Tracing mutations in a minibinder against a lipocalin-like domain

The target was a lipocalin-like domain-containing protein from Cellvibrionales: MQNCPISGAATIITADDIIGAWELREWRIEYEDGKIRHPFGTNACGQILYTHDHRMSAVIMRKTRTRFEQESVRRLTTDQKAYAFDGYFHYSGKWLIEKNQDLVHSVEFSLNPDFIGTKQRRHAALSGSSSLVLSAQEKDNVGVIRHHFLEWQR

The starting design was a helical minibinder of 83 residues: GAEEYAARLSPEQLEDLERKFRLVKIQAKDALERLAGSEEGRRLRALLQQLYERMLEGVANGEDLDDVTDEAFSRLEAFIESQ

Predicted starting complex, target first:
């Protein structure tokens, strides 16, 4: 009947609560002025995997990805490569969950080279056993704060 | 229209926008071929023109190019799926 998180005592999220495979239900960015954007659109799809031995992999992509039907990736035009790159997000590496509910991704492999060697910190919010919201904020180069929310489900 | 908004962009802004719009057209390529000669194909070409103009308007009015590009992809996706 009631699945509200406030119906009982808050529970600390443990690694066991996180382990497994999750599907993306929404990626949105909220700006401080109330503007909302959806990278890759409102139908963006993805998968995030967390293993018991603390490995993780995250993929998010635009729902529609046009096939190029080329014999070799080396025959793609510059625009085709940009199309493929701009609609796809991936990194993988190691993970841990801290007592403050921060889920930390230590990135080892990434489509975007700038992520390699970074630690990507997300606040984790679990609703029941099947809805995981990961959030983080960032500042752009002019100081505007953007709040990322990624809702994962299983 | 489109000429008015394009005149308000720097050469670099217009070049970047043109590159992004070429990517939007890549997503439309198969549908344009499949629907060639049909009413739906005509509407798809009209949509692409509208998306280009919307991207120009957005950037000219200070919107982020990536945001208007994502909007364009989403509208194109919705149209193609409705066919």
């Amino acid at each position: 009947m009631q699945n509200c998180p406030i119906s009982g005592a808050a529970t600390i999220i443990t690694a066991d609560d996180i382990i497994g495979a999750w599907e993306l239900r929404e990626w949105r960015i909220e700006y401080e002025d109330g503007k909302i954007r959806h990278p890759f659109g409102t139908n963006a799809c993805g998968q995030i995997l967390y293993t018991h031995d603390h490995r993780m992999s995250a993929v998010i992509m635009r729902k529609t990805r046009t096939r190029f039907e080329q014999e070799s990736v080396r025959r793609l035009t510059t625009d085709q490569k940009a199309y493929a790159f701009d609609g796809y997000f991936h990194y993988s590496g190691k993970w841990l969950i801290e007592k403050n509910q921060d889920l930390v991704h230590s990135v080892e492999f990434s489509l975007n080279p700038d992520f390699i060697g970074t630690k990507q910190r997300r606040h984790a919010a679990l609703s029941g056993s099947s809805s995981l919201v990961l959030s983080a904020q960032e500042k752009d180069n002019v100081g505007v704060i953007r709040h990322h929310f990624l809702e994962w489900q299983r | 229209g489109a000429e008015e908004y394009a005149a308000r962009l720097s050469p670099e802004q217009l070049e970047d926008l043109e590159r992004k719009f070429r990517l939007v057209k890549i997503q439309a390529k198969d549908a344009l071929e499949r629907l060639a000669g049909s009413e739906e194909g005509r509407r798809l070409r009209a949509l692409l023109q509208q998306l280009y103009e919307r991207m120009l308007e957005g950037v000219a009015n200070g919107e982020d190019l990536d945001d208007v590009t994502d909007e364009a992809f989403s509208r194109l996706e919705a149209f193609i799926e409705s066919q």

The site on the target combined a helical patch (D79, Q80, A82, Y83 and D86), strand residues (Y31, R37 and R146) and loops (H38 to G41, N43, R62 to T64, T66 and F68). The binder initially met it with two helices. Helix 2 laid L23, I26 and Q27 against the target's Y83 and its surroundings, while K20 and R22 paired with the target's D86 and D79. Helix 4 faced the target's R37 and the loop around R62, mainly with acidic side chains, and its F73 also reached Y83.

All structures here were modeled, and every effect on binding is a prediction drawn from them. Each step was compared with the parent, meaning the best design up to that point. Mutations always refer to the binder.

The first step was L23V, in helix 2, where leucine rested against the target's D79, A82 and Y83. The variant ranked lower and was set aside. Valine still touched A82 and Y83 but no longer reached D79. It is shorter than leucine and less comfortable in a helix, so it probably filled this space less well.

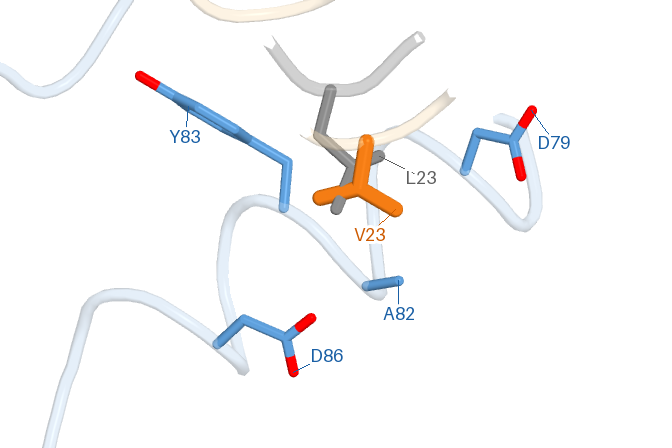
L23V beside the target's D79, A82, Y83 and D86, with the old side chain in gray, the new one in orange and target residues in blue. In every panel, a dashed line is a polar contact in that particular model; the description keeps to bonds found in a majority of the models.

F73M changed a helix 4 phenylalanine that lay against the target's R62 and Y83. Predicted binding was improved, and this design became the parent. Methionine kept both partners. Elsewhere, the binder's I26 gained side-chain contact and a backbone hydrogen bond with the target's T66, and the binder's S74 formed a hydrogen bond to R62. A flexible hydrophobic chain may have let both helices settle better than a rigid ring allowed.

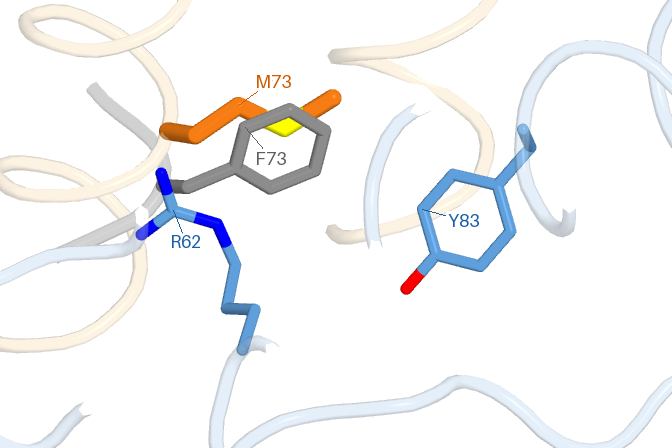
F73M with the target's R62 and Y83.

Next came D30P, at a helix 2 aspartate that only grazed the target's T66. The result was a predicted gain, and the mutation was carried forward. Proline sat against T66, the binder's Q27 made a hydrogen bond to Y83, and its E81 formed a salt bridge with the target's K63, although the backbone hydrogen bond at I26 disappeared. Proline often disrupts helices, but here its compact nonpolar ring may have suited threonine's methyl group better than a charged side chain did.

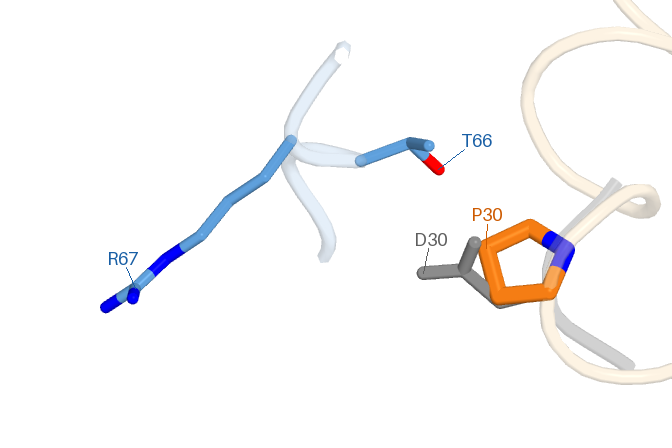
D30P with the target's T66 and R67.

In helix 4, D70 formed salt bridges with the target's R37 and R62, as well as a backbone hydrogen bond with R62. Replacing it in D70H made the design rank far lower, and the parent was retained. The variant could not be placed reliably on the target, so its contacts are unknown. Histidine is bulkier and lacks the negative charge, which plausibly made it a poor fit between arginines.

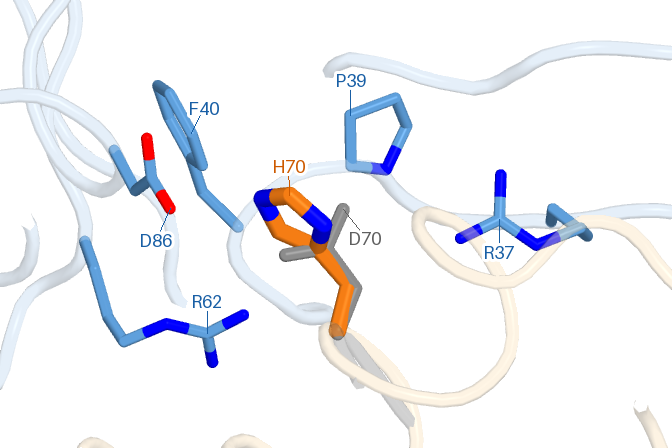
D70H, laid onto the parent's pose, with the target's R37, P39, F40, R62 and D86.

I26A altered the helix 2 isoleucine that nestled among the target's D79, Q80 and Y83. This brought a large predicted loss and was discarded. The model gave no trustworthy arrangement of the complex. Alanine offers only a methyl group, so the likely cause was the removal of hydrophobic bulk that helped seat the helix beside Y83.

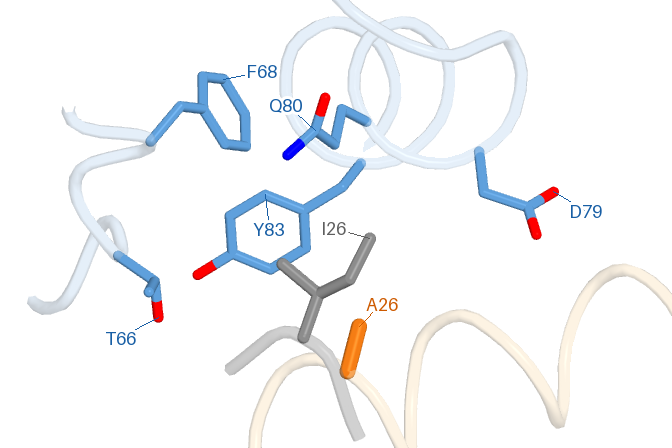
I26A with the target's T66, F68, D79, Q80 and Y83.

L23Y returned to the leucine that contacted the target's D79, A82 and Y83. The variant was expected to be a much weaker binder, so leucine stayed. Tyrosine kept all these partners and even reached D86. Across the interface, however, the binder lost the backbone hydrogen bond between D70 and R62, the bond from E77 to the T64 backbone, and the salt bridge from E81 to K63. The larger ring may have shifted the binder enough to disturb helix 4, a reminder that extra local contact can carry a cost elsewhere.

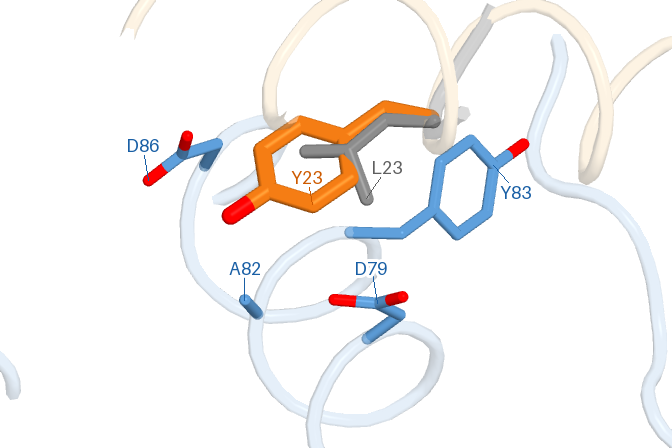
L23Y with the target's D79, A82, Y83 and D86.

The following step, E40A, moved to helix 3, where the glutamate had no lasting contact with the target. Predicted binding was essentially unchanged, and the parent stood. Alanine made no steady contact either. A salt bridge appeared between the binder's E63 and the target's R37, but it brought no clear benefit.

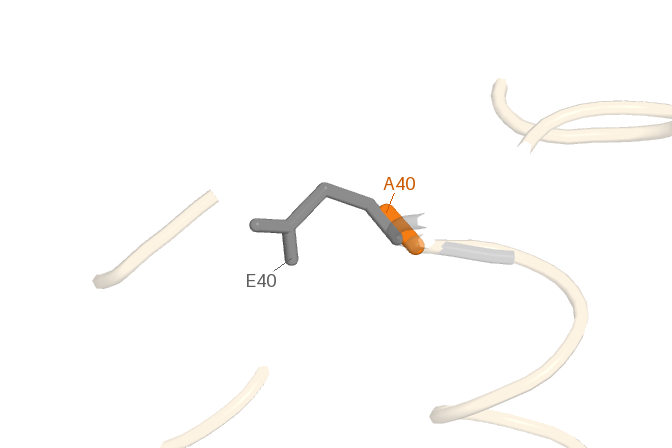
E40A, with no target residue close enough to be drawn.

With L23W, tryptophan replaced the leucine lying against the target's D79, A82 and Y83. It ranked far below the parent and was dropped. No dependable binding pose emerged. Taken with valine and tyrosine, this suggested a space with a narrow size preference, which leucine filled and aromatic rings overcrowded.

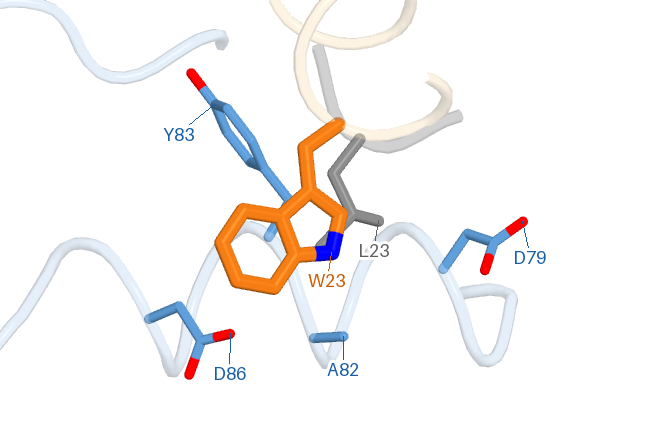
L23W with the target's D79, A82, Y83 and D86.

K20Y exchanged the helix 2 lysine that formed a salt bridge with the target's D86. Predicted binding was sharply reduced, and the mutation was not kept. Tyrosine found no steady partner. The binder's I26 regained its backbone bond to T66 and D70 touched P39, but the Q27 bond to Y83, the D70 backbone bond with R62 and the E81 bridge to K63 all vanished. Losing the positive charge opposite D86 was probably part of the cost.

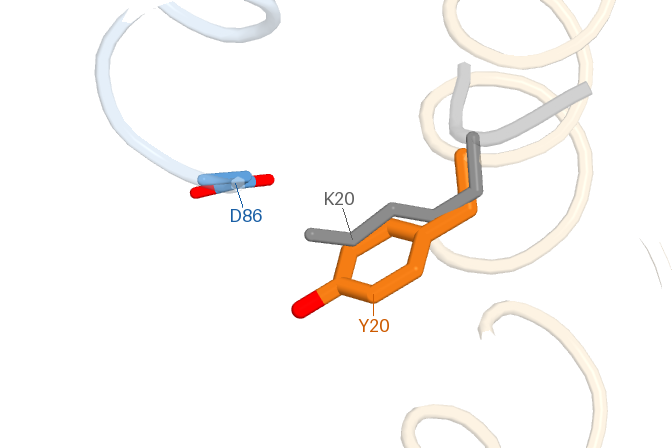
K20Y with the target's D86.

The binder's Q27, in helix 2, lay against the target's T64 and Y83, with a hydrogen bond to Y83 and a backbone hydrogen bond to T66. The mutation Q27D produced a large predicted loss, leaving the parent in place. Aspartate still touched Y83 and hydrogen bonded to it and to T66, but it no longer contacted T64. The binder's E77 also lost its hydrogen bonds to T64, and D70 lost its backbone bond with R62. In this parent, the shorter, charged side chain may have unsettled a target loop that helix 4 also relied on.

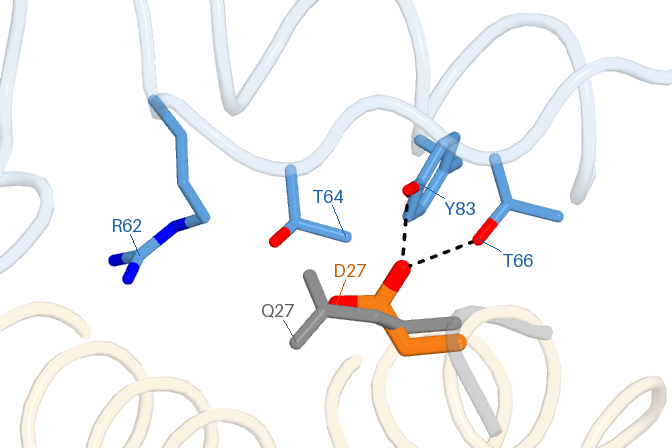
Q27D with the target's R62, T64, T66 and Y83.

S74N changed a helix 4 serine that hydrogen bonded to the target's R62. The design ranked higher and became the new parent, now carrying F73M/D30P/S74N. Asparagine kept a bond to R62 and added hydrogen bonds to the backbone of the target's H38 and G41. Its longer amide, able both to donate and to accept hydrogen bonds, seems to have linked two target loops. The binder's I26 recovered its backbone bond to T66 and D70 came to rest against P39. Meanwhile Q27 lost its bond to Y83, and D70 gave up its salt bridge and backbone bond with R62, so those interactions were evidently dispensable in this arrangement.

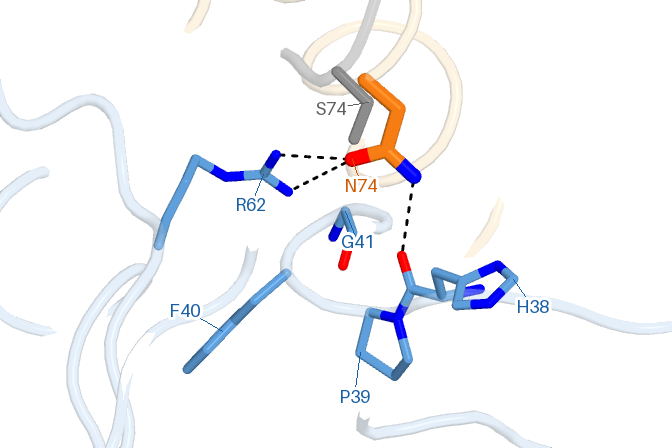
S74N with the target's H38, P39, F40, G41 and R62.

S82A, near the end of helix 4, replaced a serine with no persistent target contact. The design ranked about level with the parent and was not adopted. Alanine likewise stayed clear of the target, and any benefit from its preference for helices did not show.

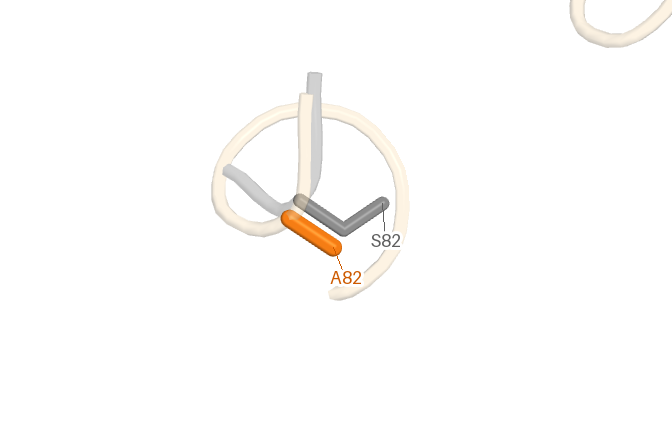
S82A, with no target residue near enough to be shown.

K20M revisited the lysine paired with the target's D86. This variant was expected to be a weaker binder, and lysine was retained. Methionine only brushed D86. The binder's D64 and D66 picked up hydrogen bonds to the target's N141, but these did not make up the difference. Because methionine resembles lysine in shape but has no charge, this result and K20Y together pointed to the salt bridge as the useful feature.

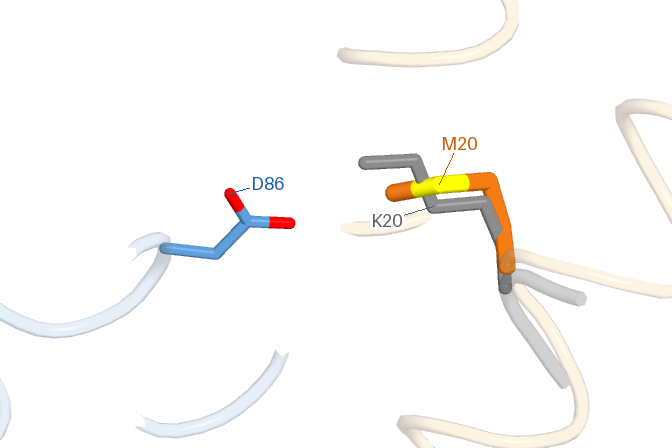
K20M with the target's D86.

E40Q substituted an amide for the helix 3 glutamate, which still had no steady target partner. There was no appreciable predicted gain or loss, and the parent remained. Glutamine also stayed out of the interface. As with alanine, removing the charge here seemed to matter little.

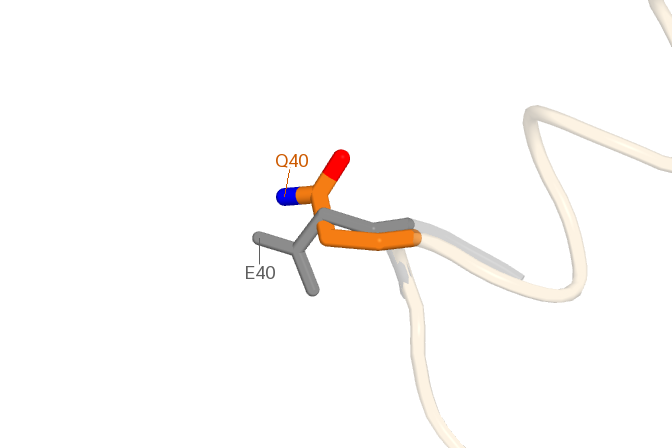
E40Q, with no target residue within drawing distance.

Also in helix 3, R45K replaced an arginine that did not consistently touch the target. Predicted binding stayed about the same, so arginine was left in place. Lysine preserved the charge and made no lasting contact, as one might expect for a conservative swap away from the site.

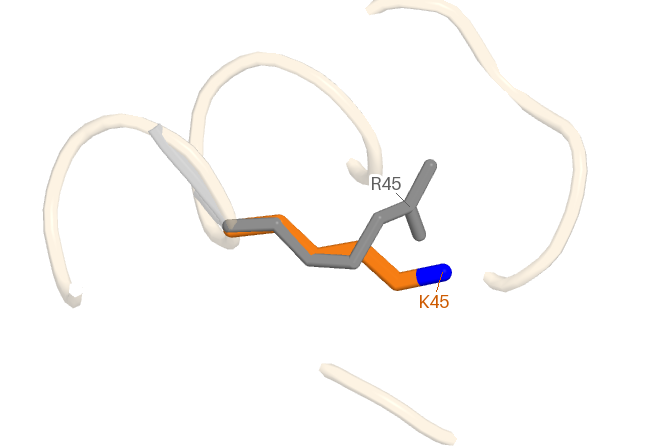
R45K, with no target residue close enough to appear.

Q27D was then tried in the parent containing N74, where glutamine lay against the target's T64 and Y83 without its earlier hydrogen bonds. This time the variant ranked about the same as the parent, and it was not carried forward. Aspartate touched Y83 and hydrogen bonded to it, and the binder's D70 regained its salt bridge with R62. E77 again lost its bonds to T64, and M73 lost contact with Y83. The contacts do not fully explain the milder outcome, though the extra anchoring from N74 may have made the bonds to T64 less important. The same mutation can fare differently in different parents.

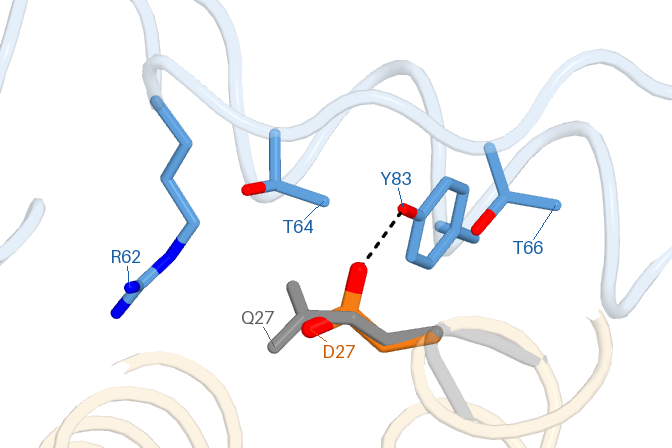
Q27D in the N74 parent, with the target's R62, T64, T66 and Y83.

The best design overall carried F73M/D30P/S74N. It ranked far higher than the starting design, and its interface was predicted with confidence.

Its sequence was: GAEEYAARLSPEQLEDLERKFRLVKIQAKPALERLAGSEEGRRLRALLQQLYERMLEGVANGEDLDDVTDEAMNRLEAFIESQ

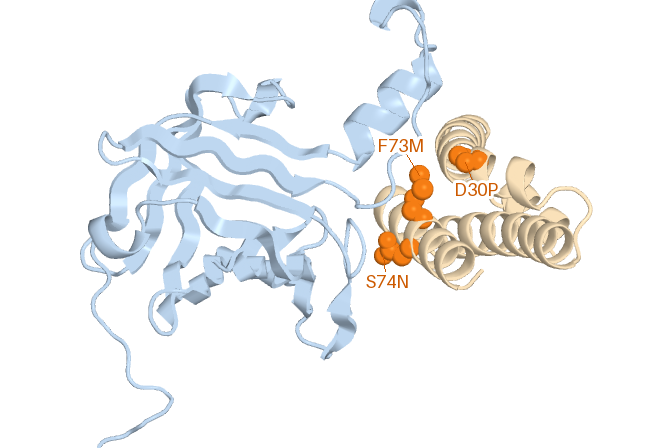
The final complex, with the target in pale blue, the binder in pale orange and the side chains that differ from the start as orange spheres.

For this target, the predictions favor a closely fitted hydrophobic group of binder residues around the target's Y83. That means leucine at 23, the bulk of isoleucine at 26 and methionine in preference to phenylalanine at 73, with proline at 30 against the neighboring T66. Glutamine at 27 is the safer choice, since aspartate was costly in one parent and neutral in another.

Around this core, the predictions favor polar side chains matched to their partners: lysine at 20 opposite the target's D86, asparagine at 74 reaching the H38 and G41 backbone and R62, and aspartate over histidine at 70. In the final model, the binder's E63, D67 and E77 also paired with target arginines, E77 bonded to T64, and R22 paired with D79, though none of these was tested by mutation. The changes to avoid are valine or large aromatics at 23, trimming 26 to alanine, removing the positive charge at 20 and placing histidine at 70. Positions 40, 45 and 82 lay outside the interface, and the substitutions tried there made little predicted difference.